Scientist: The target is a response regulator from the Rhizobium/Agrobacterium group, with a CheY-like receiver domain and a Fis-type helix-turn-helix domain.

Target sequence: MTSADLIHSSGHPATARQNAVLIADAEVGTASPLVESLIGKGLHVCLADTADAARRHLRERTISFAIVELVFDDGDGIGLVEAIAARYPRCRTLVHSRFCNLSNAVKAIKSGGSDVLPKPTDVDFLIGVLLNKDLRQPTFRSSFPAPGNVRQEHIRDVYRSCGANVARAARQLSMHRRTLQRLLKRTPLL

Starting minibinder: NDDEVKEEIEELLDYLEEIIPDFFEDDDGRFYDPDDVNIDDFDDLEQLKRKLLLIVEWYRRIKEKQ

The two are predicted to dock like this:
């Protein structure tokens, strides 16, 4: 059993009727709740703990859905997202990563990723996003709070009121001094 | 109306910076300015907006479980 593929126990070609999900994530094993839930929904699950193993699955089987980490011992996940999009343009590829930030989320989307979620994500939400269940309500924008620059202005106001003393302002804001220094170094947006 | 969608995306990026400031930290430990994101490179701004809204929804679910 050099591949993660499992033959259908009845000998029927189950893969001909099942959508396949590639999970390229070294932290996901066969006993994981994610894998169990996907199997329970009638999906065939292909596991890969390396980028090379994931690329072999792409060559061996049509992949309809993918969940991809960004970091592997043998490469990065952005290249894998590109490979999936090139080979299977209709595949929904969800990036689910401990290393998710704005830069790699943007790269993933530009490379053909369908969605990006930071870890941790509960299994039901992750699967809902993967299968394109509507989680984006029309009223979502109307509940939008004030723009983020309001918080930065408050931080800068506190900093100024503390006589530009970083340690004093950090104590007043209840944050670490280095965190405040990073926030203060940002270029003002307005 | 691309200008309206661009403004909404910029507002979303500002909001994400407020609620998840570490999301704007790159792999080298440097922080992005939201204004440095080149939105014009995207083929479909409505899709970009929806993907950013998904991260906001992720944040809300994390907050609910605490």
């Amino acid at each position: 059993m050099t591949s993660a593929d499992l033959i259908h126990s009845s000998g029927h070609p189950a893969t001909a009727r099942q959508n396949a999900v590639l999970i390229a994530d070294a932290e996901v094993g066969t006993a994981s709740p994610l894998v169990e839930s996907l199997i329970g929904k009638g999906l065939h699950v292909c596991l890969a703990d390396t980028a090379d193993a994931a690329r072999r699955h792409l060559r061996e089987r049509t992949i309809s859905f993918a969940i991809v980490e960004l970091v592997f011992d043998d490469g990065d996940g952005i290249g894998l997202v590109e490979a999936i999009a090139a080979r299977y343009p209709r595949c929904r590829t969800l990036v689910h990563s401990r290393f998710c930030n704005l830069s790699n989320a943007v790269k993933a989307i530009k490379s053909g990723g369908s969605d990006v979620l930071p870890k941790p994500t509960d299994v039901d939400f992750l699967i809902g996003v993967l299968l394109n269940k509507d989680l984006r309500q029309p009223t979502f924008r109307s509940s939008f709070p004030a723009p983020g620059n309001v918080r930065q202005e408050h931080i800068r106001d506190v900093y100024r009121s503390c006589g530009a003393n970083v340690a004093r302002a950090a104590r007043q804001l209840s944050m670490h001094r280095r965190t405040l220094q990073r926030l203060l170094k940002r270029t003002p947006l307005l | 109306n691309d200008d309206e969608v661009k403004e909404e995306i910029e507002e979303l990026l500002d909001y994400l910076e407020e609620i998840i400031p570490d999301f704007f930290e790159d792999d080298d430990g440097r922080f992005y300015d939201p204004d440095d994101v080149n939105i014009d490179d995207f083929d479909d701004l409505e899709q970009l907006k929806r993907k950013l809204l998904l991260i906001v929804e992720w944040y809300r679910r994390i907050k609910e479980k605490q």

Colleague: The structures and outcomes here are all computed from models of the interface, and none is measured.

Scientist: The first candidate makes Leu54Pro and Glu57Arg in the binder's second helix. Leu54 rests against the target's Asp115, Leu117, Phe125 and Val129, and Glu57 against Phe125. What happens?

Colleague: It ranks worse than the starting design, which stays our baseline. The pose shifts, and Pro54 only grazes that patch, while Arg57 keeps Phe125 and adds the target's Gln137 and Pro138. Proline disrupts helices, so it is the likelier cause, though the replacements aren't separated.

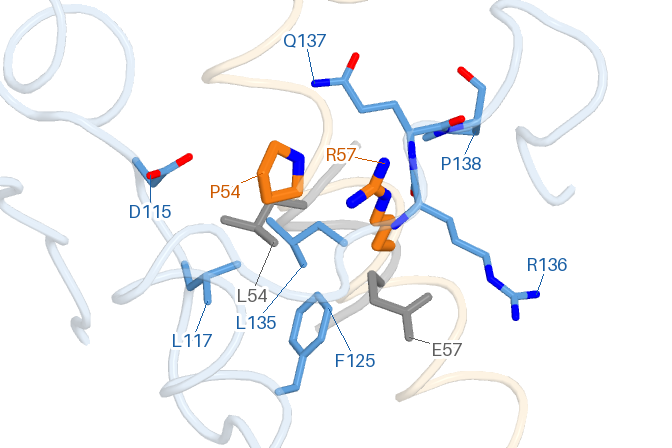
Leu54Pro and Glu57Arg near the target's Leu117, Phe125 and Pro138, with old side chains gray, new ones orange and target residues blue. The close-ups each come from a single predicted structure, whose polar contacts are dashed; the text goes by what most predictions agree on, which may be fewer bonds.

Scientist: What about Leu54Ala with Leu12Ile? Leu12, in the binder's first helix, touches the target's Phe144.

Colleague: The ranking is about the same. In a shifted pose, Ile12 meets the target's Phe140 instead, and Ala54 makes only faint contacts. Filling the patch around position 54 seems dispensable, at least in this pairing.

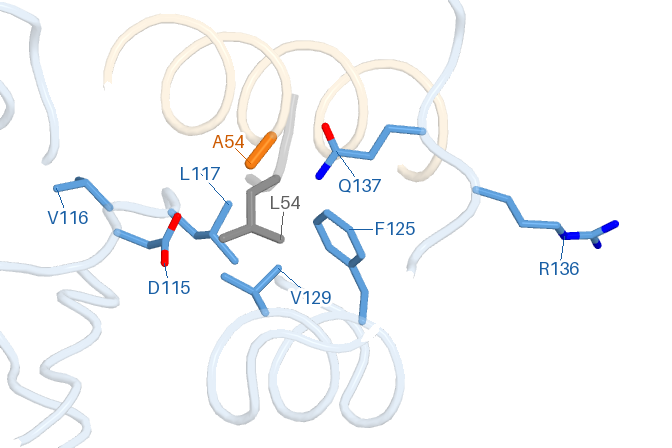
Leu54Ala beside the target's Leu117, Phe125 and Val129.

Scientist: Arg60, in the second helix, just brushes the target's Ser143. How does Arg60Lys fare?

Colleague: It comes out level with the baseline. Lysine keeps the charge and the light contact, which probably explains why. The pose moves and adds a salt bridge from binder Asp14 to target Arg178, without evident benefit.

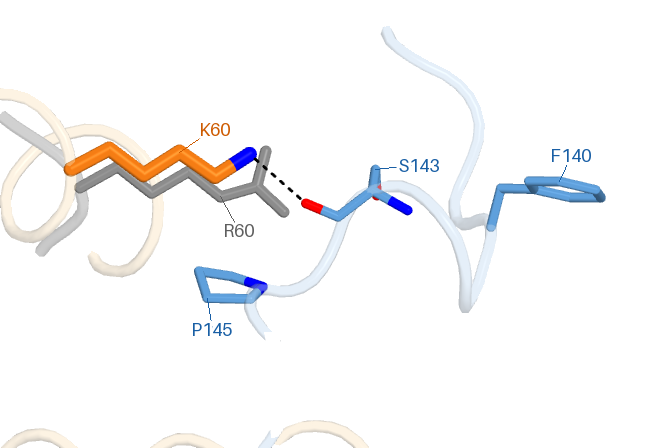
Arg60Lys near the target's Phe140, Ser143 and Pro145.

Scientist: And Asp27Trp? That binder loop residue skims the target's Asn101 and Asn104.

Colleague: There is no real change in rank. The pose shifts and Trp27 lies against the target's Phe99, but this aromatic contact apparently brings no net gain.

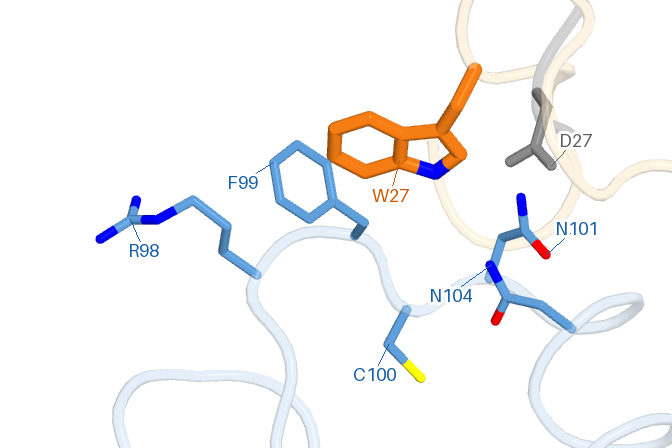
Asp27Trp beside the target's Phe99, Asn101 and Asn104.

Scientist: Next come Phe23Leu and Leu54Phe. Phe23, in the loop, sits against the target's Cys100, Asn101 and Leu102, with a backbone hydrogen bond to Leu102. Leu54 covers the patch around Phe125.

Colleague: That candidate ranks far worse. Leu23 keeps the hydrogen bond but packs only against Asn101, and Phe54 trades the target's Leu117 for Leu135 as the pose moves. Losing the ring at 23, adding bulk at 54, or both could be responsible.

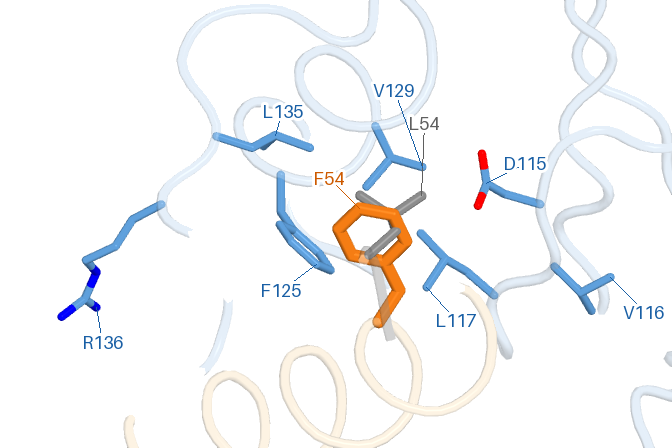
Leu54Phe among the target's Leu117, Phe125, Val129 and Leu135.

Scientist: What does Asp27Asn do, given aspartate's light contact with the target's Asn101 and Asn104?

Colleague: It leaves the ranking essentially unchanged. The pose shifts, and Asn27 has no lasting target contact. The negative charge here seems to contribute little.

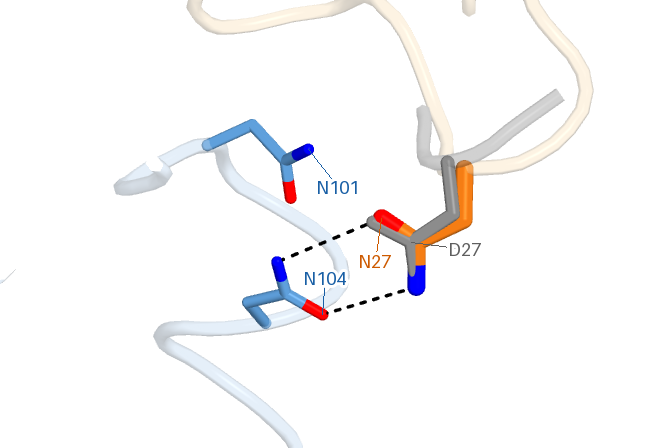
Asp27Asn near the target's Asn101 and Asn104, with the old binder laid onto the new pose.

Scientist: Suppose Leu12Phe puts a ring where leucine meets the target's Phe144.

Colleague: The design ranks worse. Phe12 still touches Phe144, but the binder's Tyr15 loses the target's Pro145. The larger side chain may crowd this corner and disturb its neighbor.

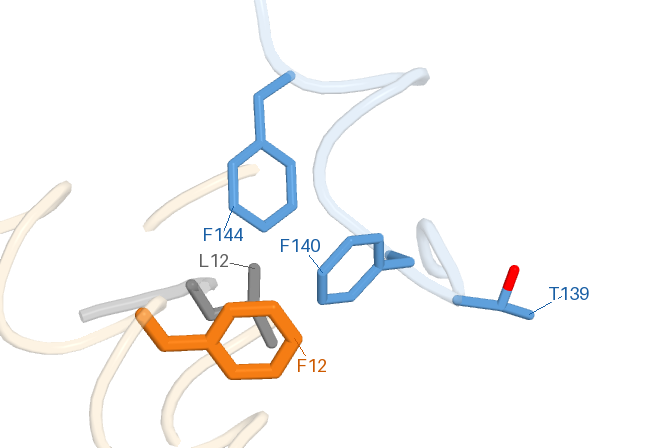
Leu12Phe beside the target's Phe140 and Phe144.

Scientist: How about Arg50Trp, at a second-helix position with no consistent target contact?

Colleague: It ranks alongside the baseline. Trp50 reaches the target's Gln137 and Pro138, but in the altered pose the binder's Leu54 leaves Leu117 and Phe125. Gains and losses may cancel.

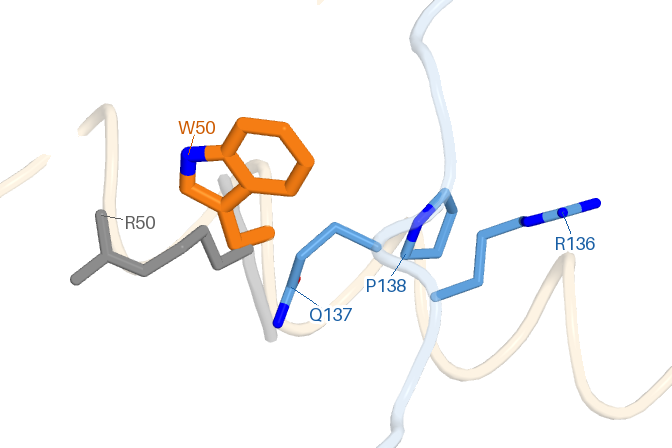
Arg50Trp near the target's Arg136, Gln137 and Pro138.

Scientist: Now take Glu8Val and Leu12Asp, both in the first helix. Glu8 has no regular partner, and Leu12 leans on the target's Phe144.

Colleague: Together they rank far worse. The pose changes, Val8 finds no partner, and Asp12 swaps Phe144 for a salt bridge with the target's Arg141. Binder Tyr15 again loses Pro145. A charge probably substitutes poorly for hydrophobic packing here, although valine, a weak helix former, could share the blame.

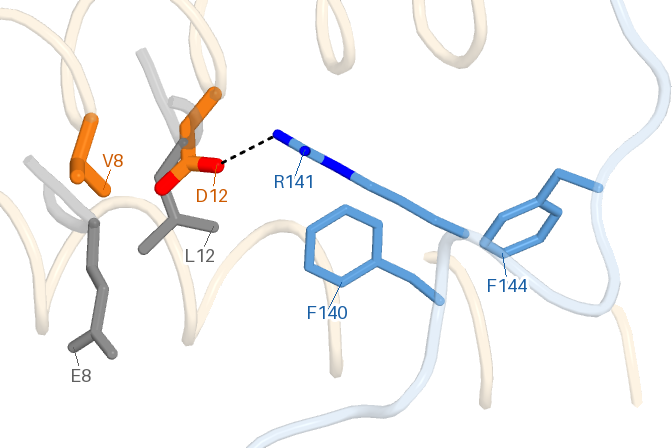
Glu8Val and Leu12Asp near the target's Phe140, Arg141 and Phe144.

Scientist: Val56, in the second helix, has no steady contact with the target. What comes of Val56Ile?

Colleague: The rank hardly moves. Ile56 doesn't engage the target either, so the extra methyl group presumably has little to act on.

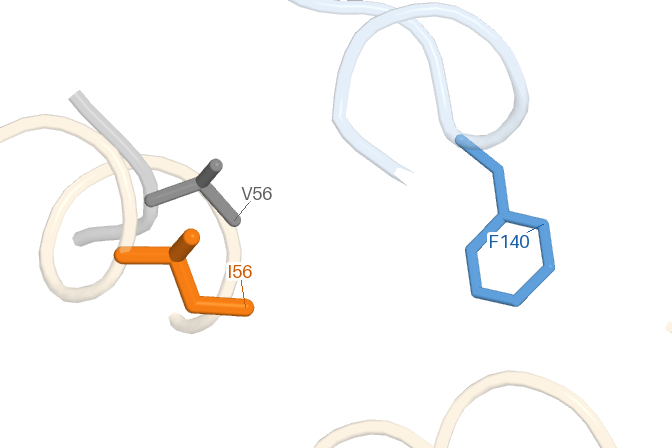
Val56Ile with the target's Phe140.

Scientist: What about Glu17His with Leu54Thr? Glu17, in the first helix, forms a salt bridge with the target's Arg186, and Leu54 spans Asp115, Leu117, Phe125 and Val129.

Colleague: They rank about even with the baseline. His17 gives up the bridge and just grazes the target's His176 and Thr179. The smaller Thr54 retains Phe125 and Val129. Either both replacements are tolerated or their effects offset each other.

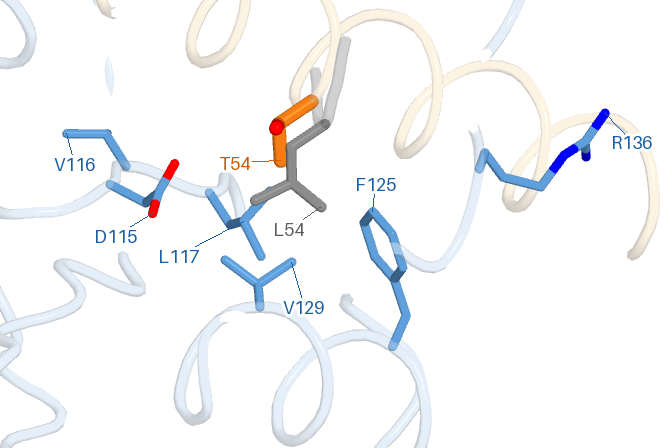
Leu54Thr beside the target's Leu117, Phe125 and Val129.

Scientist: Then there is Asp27Ser with Arg61Tyr. Asp27 skims the target's Asn101 and Asn104, while Arg61, in the second helix, lies along Phe125.

Colleague: The result is roughly a tie. Ser27 brushes Asn101, and Tyr61 keeps Phe125 while hydrogen bonding to the target's Asp122. The pose shifts, however, and the binder's Glu57 and Lys65 lose their contacts, perhaps balancing that gain.

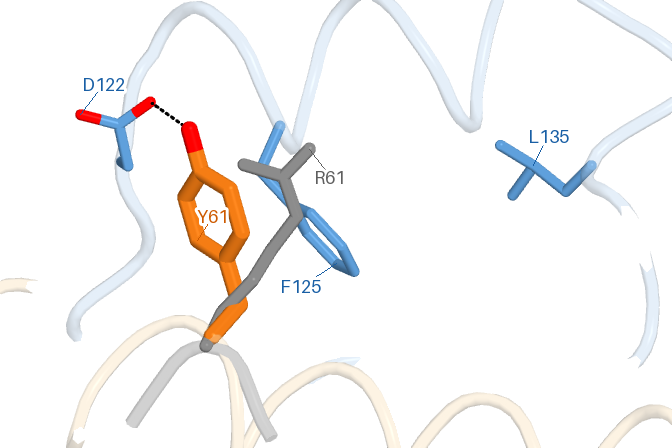
Arg61Tyr beside the target's Asp122 and Phe125.

Scientist: And Leu54Thr with Arg30Glu? Leu54 still covers its patch, and Arg30, in the binder loop, has no stable target contact.

Colleague: This one ranks better and becomes the baseline, with both replacements carried forward. Thr54 touches the target's Phe125 and Val129, while Glu30 has no steady partner. Elsewhere, binder Glu17 gains a hydrogen bond to target Thr179, and binder Glu25 loses one to Asn101. Extra negative charge may suit the target's arginine-rich surface, but the contacts don't settle the cause, and neither replacement appears alone.

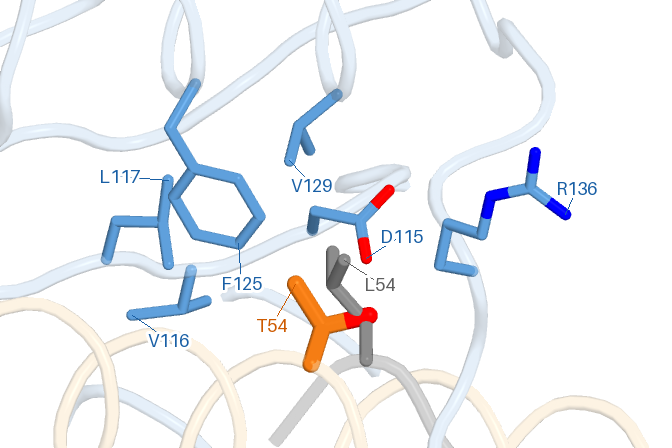
Leu54Thr with the target's Asp115, Leu117, Phe125 and Val129.

Scientist: From there, what do Glu17Asp and Trp58Phe do? Glu17 now hydrogen bonds to the target's Thr179 and pairs with Arg182. Trp58, in the second helix, nestles against Leu117, Pro118 and Thr121, hydrogen bonding to Thr121 and the backbone of Pro118 and Pro120.

Colleague: They rank far worse, and the prediction offers no reliable pose from which to read new contacts. Phenylalanine lacks tryptophan's ring NH, and aspartate has less reach than glutamate. Since the earlier candidate with His17 held its rank, I suspect Trp58Phe more, but that is an inference.

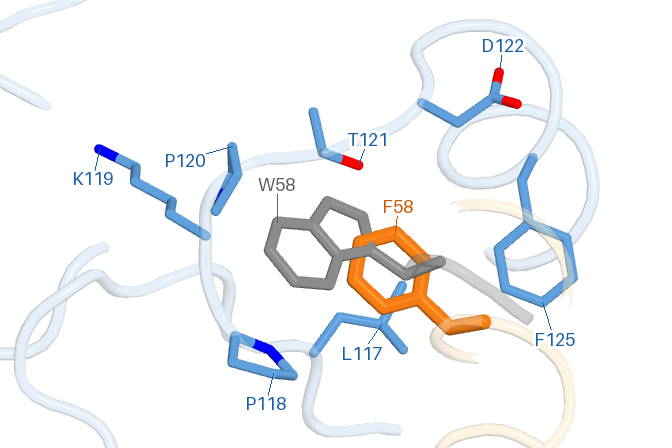
Trp58Phe beside the target's Pro118, Pro120 and Thr121.

Scientist: Tyr15, in the first helix, rests against the target's Phe144. How does Tyr15Leu compare?

Colleague: It ranks worse than the baseline. Leu15 still reaches Phe144, but may cover it less well than an aromatic ring does. Farther off, binder Arg50 loses both a salt bridge to target Asp115 and an unfavorable approach to Arg92.

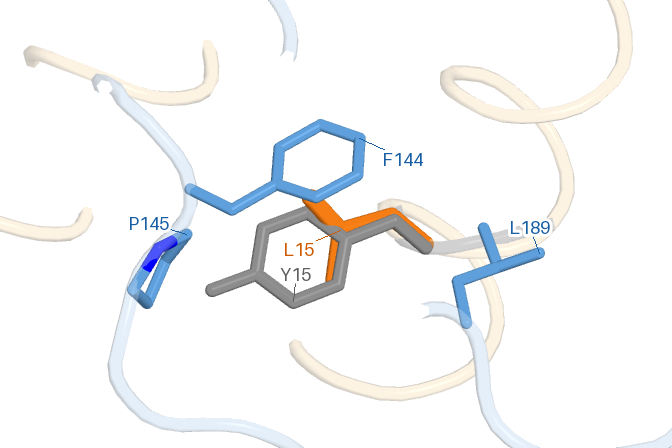
Tyr15Leu near the target's Phe144 and Pro145, with the old binder laid onto the new pose.

Scientist: What about Glu25Tyr? In the baseline, this loop residue only grazes the target's Asn101.

Colleague: It ranks far better and is carried forward. Tyr25 itself makes just light contact with the target's Asn101 and His176. Meanwhile, binder Phe31 moves from the target's Arg178 to His176, and binder Asp33 settles against Arg178. Tyrosine may help arrange the loop, since its direct contacts hardly explain so large a gain.

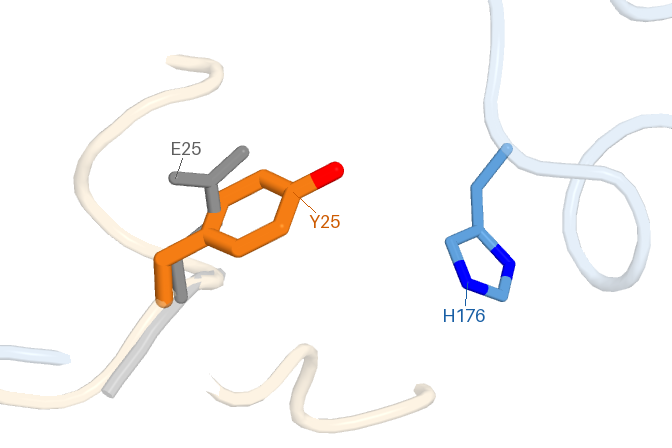
Glu25Tyr beside the target's His176.

Scientist: Which design is best overall?

Colleague: That last candidate, carrying Glu25Tyr, Arg30Glu and Leu54Thr. It ranks far better than the start, and its predicted interface is confident.

Final sequence: NDDEVKEEIEELLDYLEEIIPDFFYDDDGEFYDPDDVNIDDFDDLEQLKRKLLTIVEWYRRIKEKQ

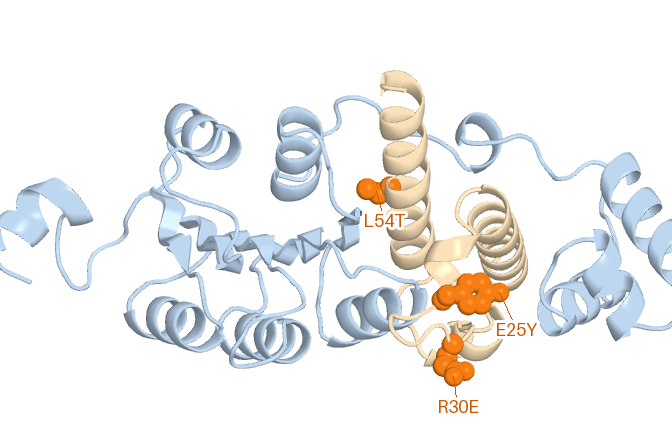
The final complex, with the target pale blue, the binder pale orange and side chains that differ from the start as orange spheres.

Scientist: So what does this target want from a binder?

Colleague: The predictions favor hydrophobic packing at several sites. Binder Trp58 supplies a large ring and hydrogen bonding at the target's Pro118 to Thr121, and Phe23 joins Phe24 and Tyr32 around the target's Leu102, though neither Trp58 nor Phe23 is tested alone. Against the target's Phe144, they favor an aliphatic residue at binder position 12 and tyrosine at 15. Threonine suffices at 54, facing the target's Phe125 and Val129.

Acidic binder residues Asp14, Glu17, Asp33 and Asp36 complement the target's Arg178, Arg182 and Arg186. Tyrosine at 25 gives the clearest single gain, while positions 27, 50, 56 and 60 tolerate the replacements tried.

The predictions argue against phenylalanine at 12 and leucine at 15. Less certainly, because these come in pairs, they discourage aspartate at 12, proline or phenylalanine at 54, and smaller side chains at 23 and 58.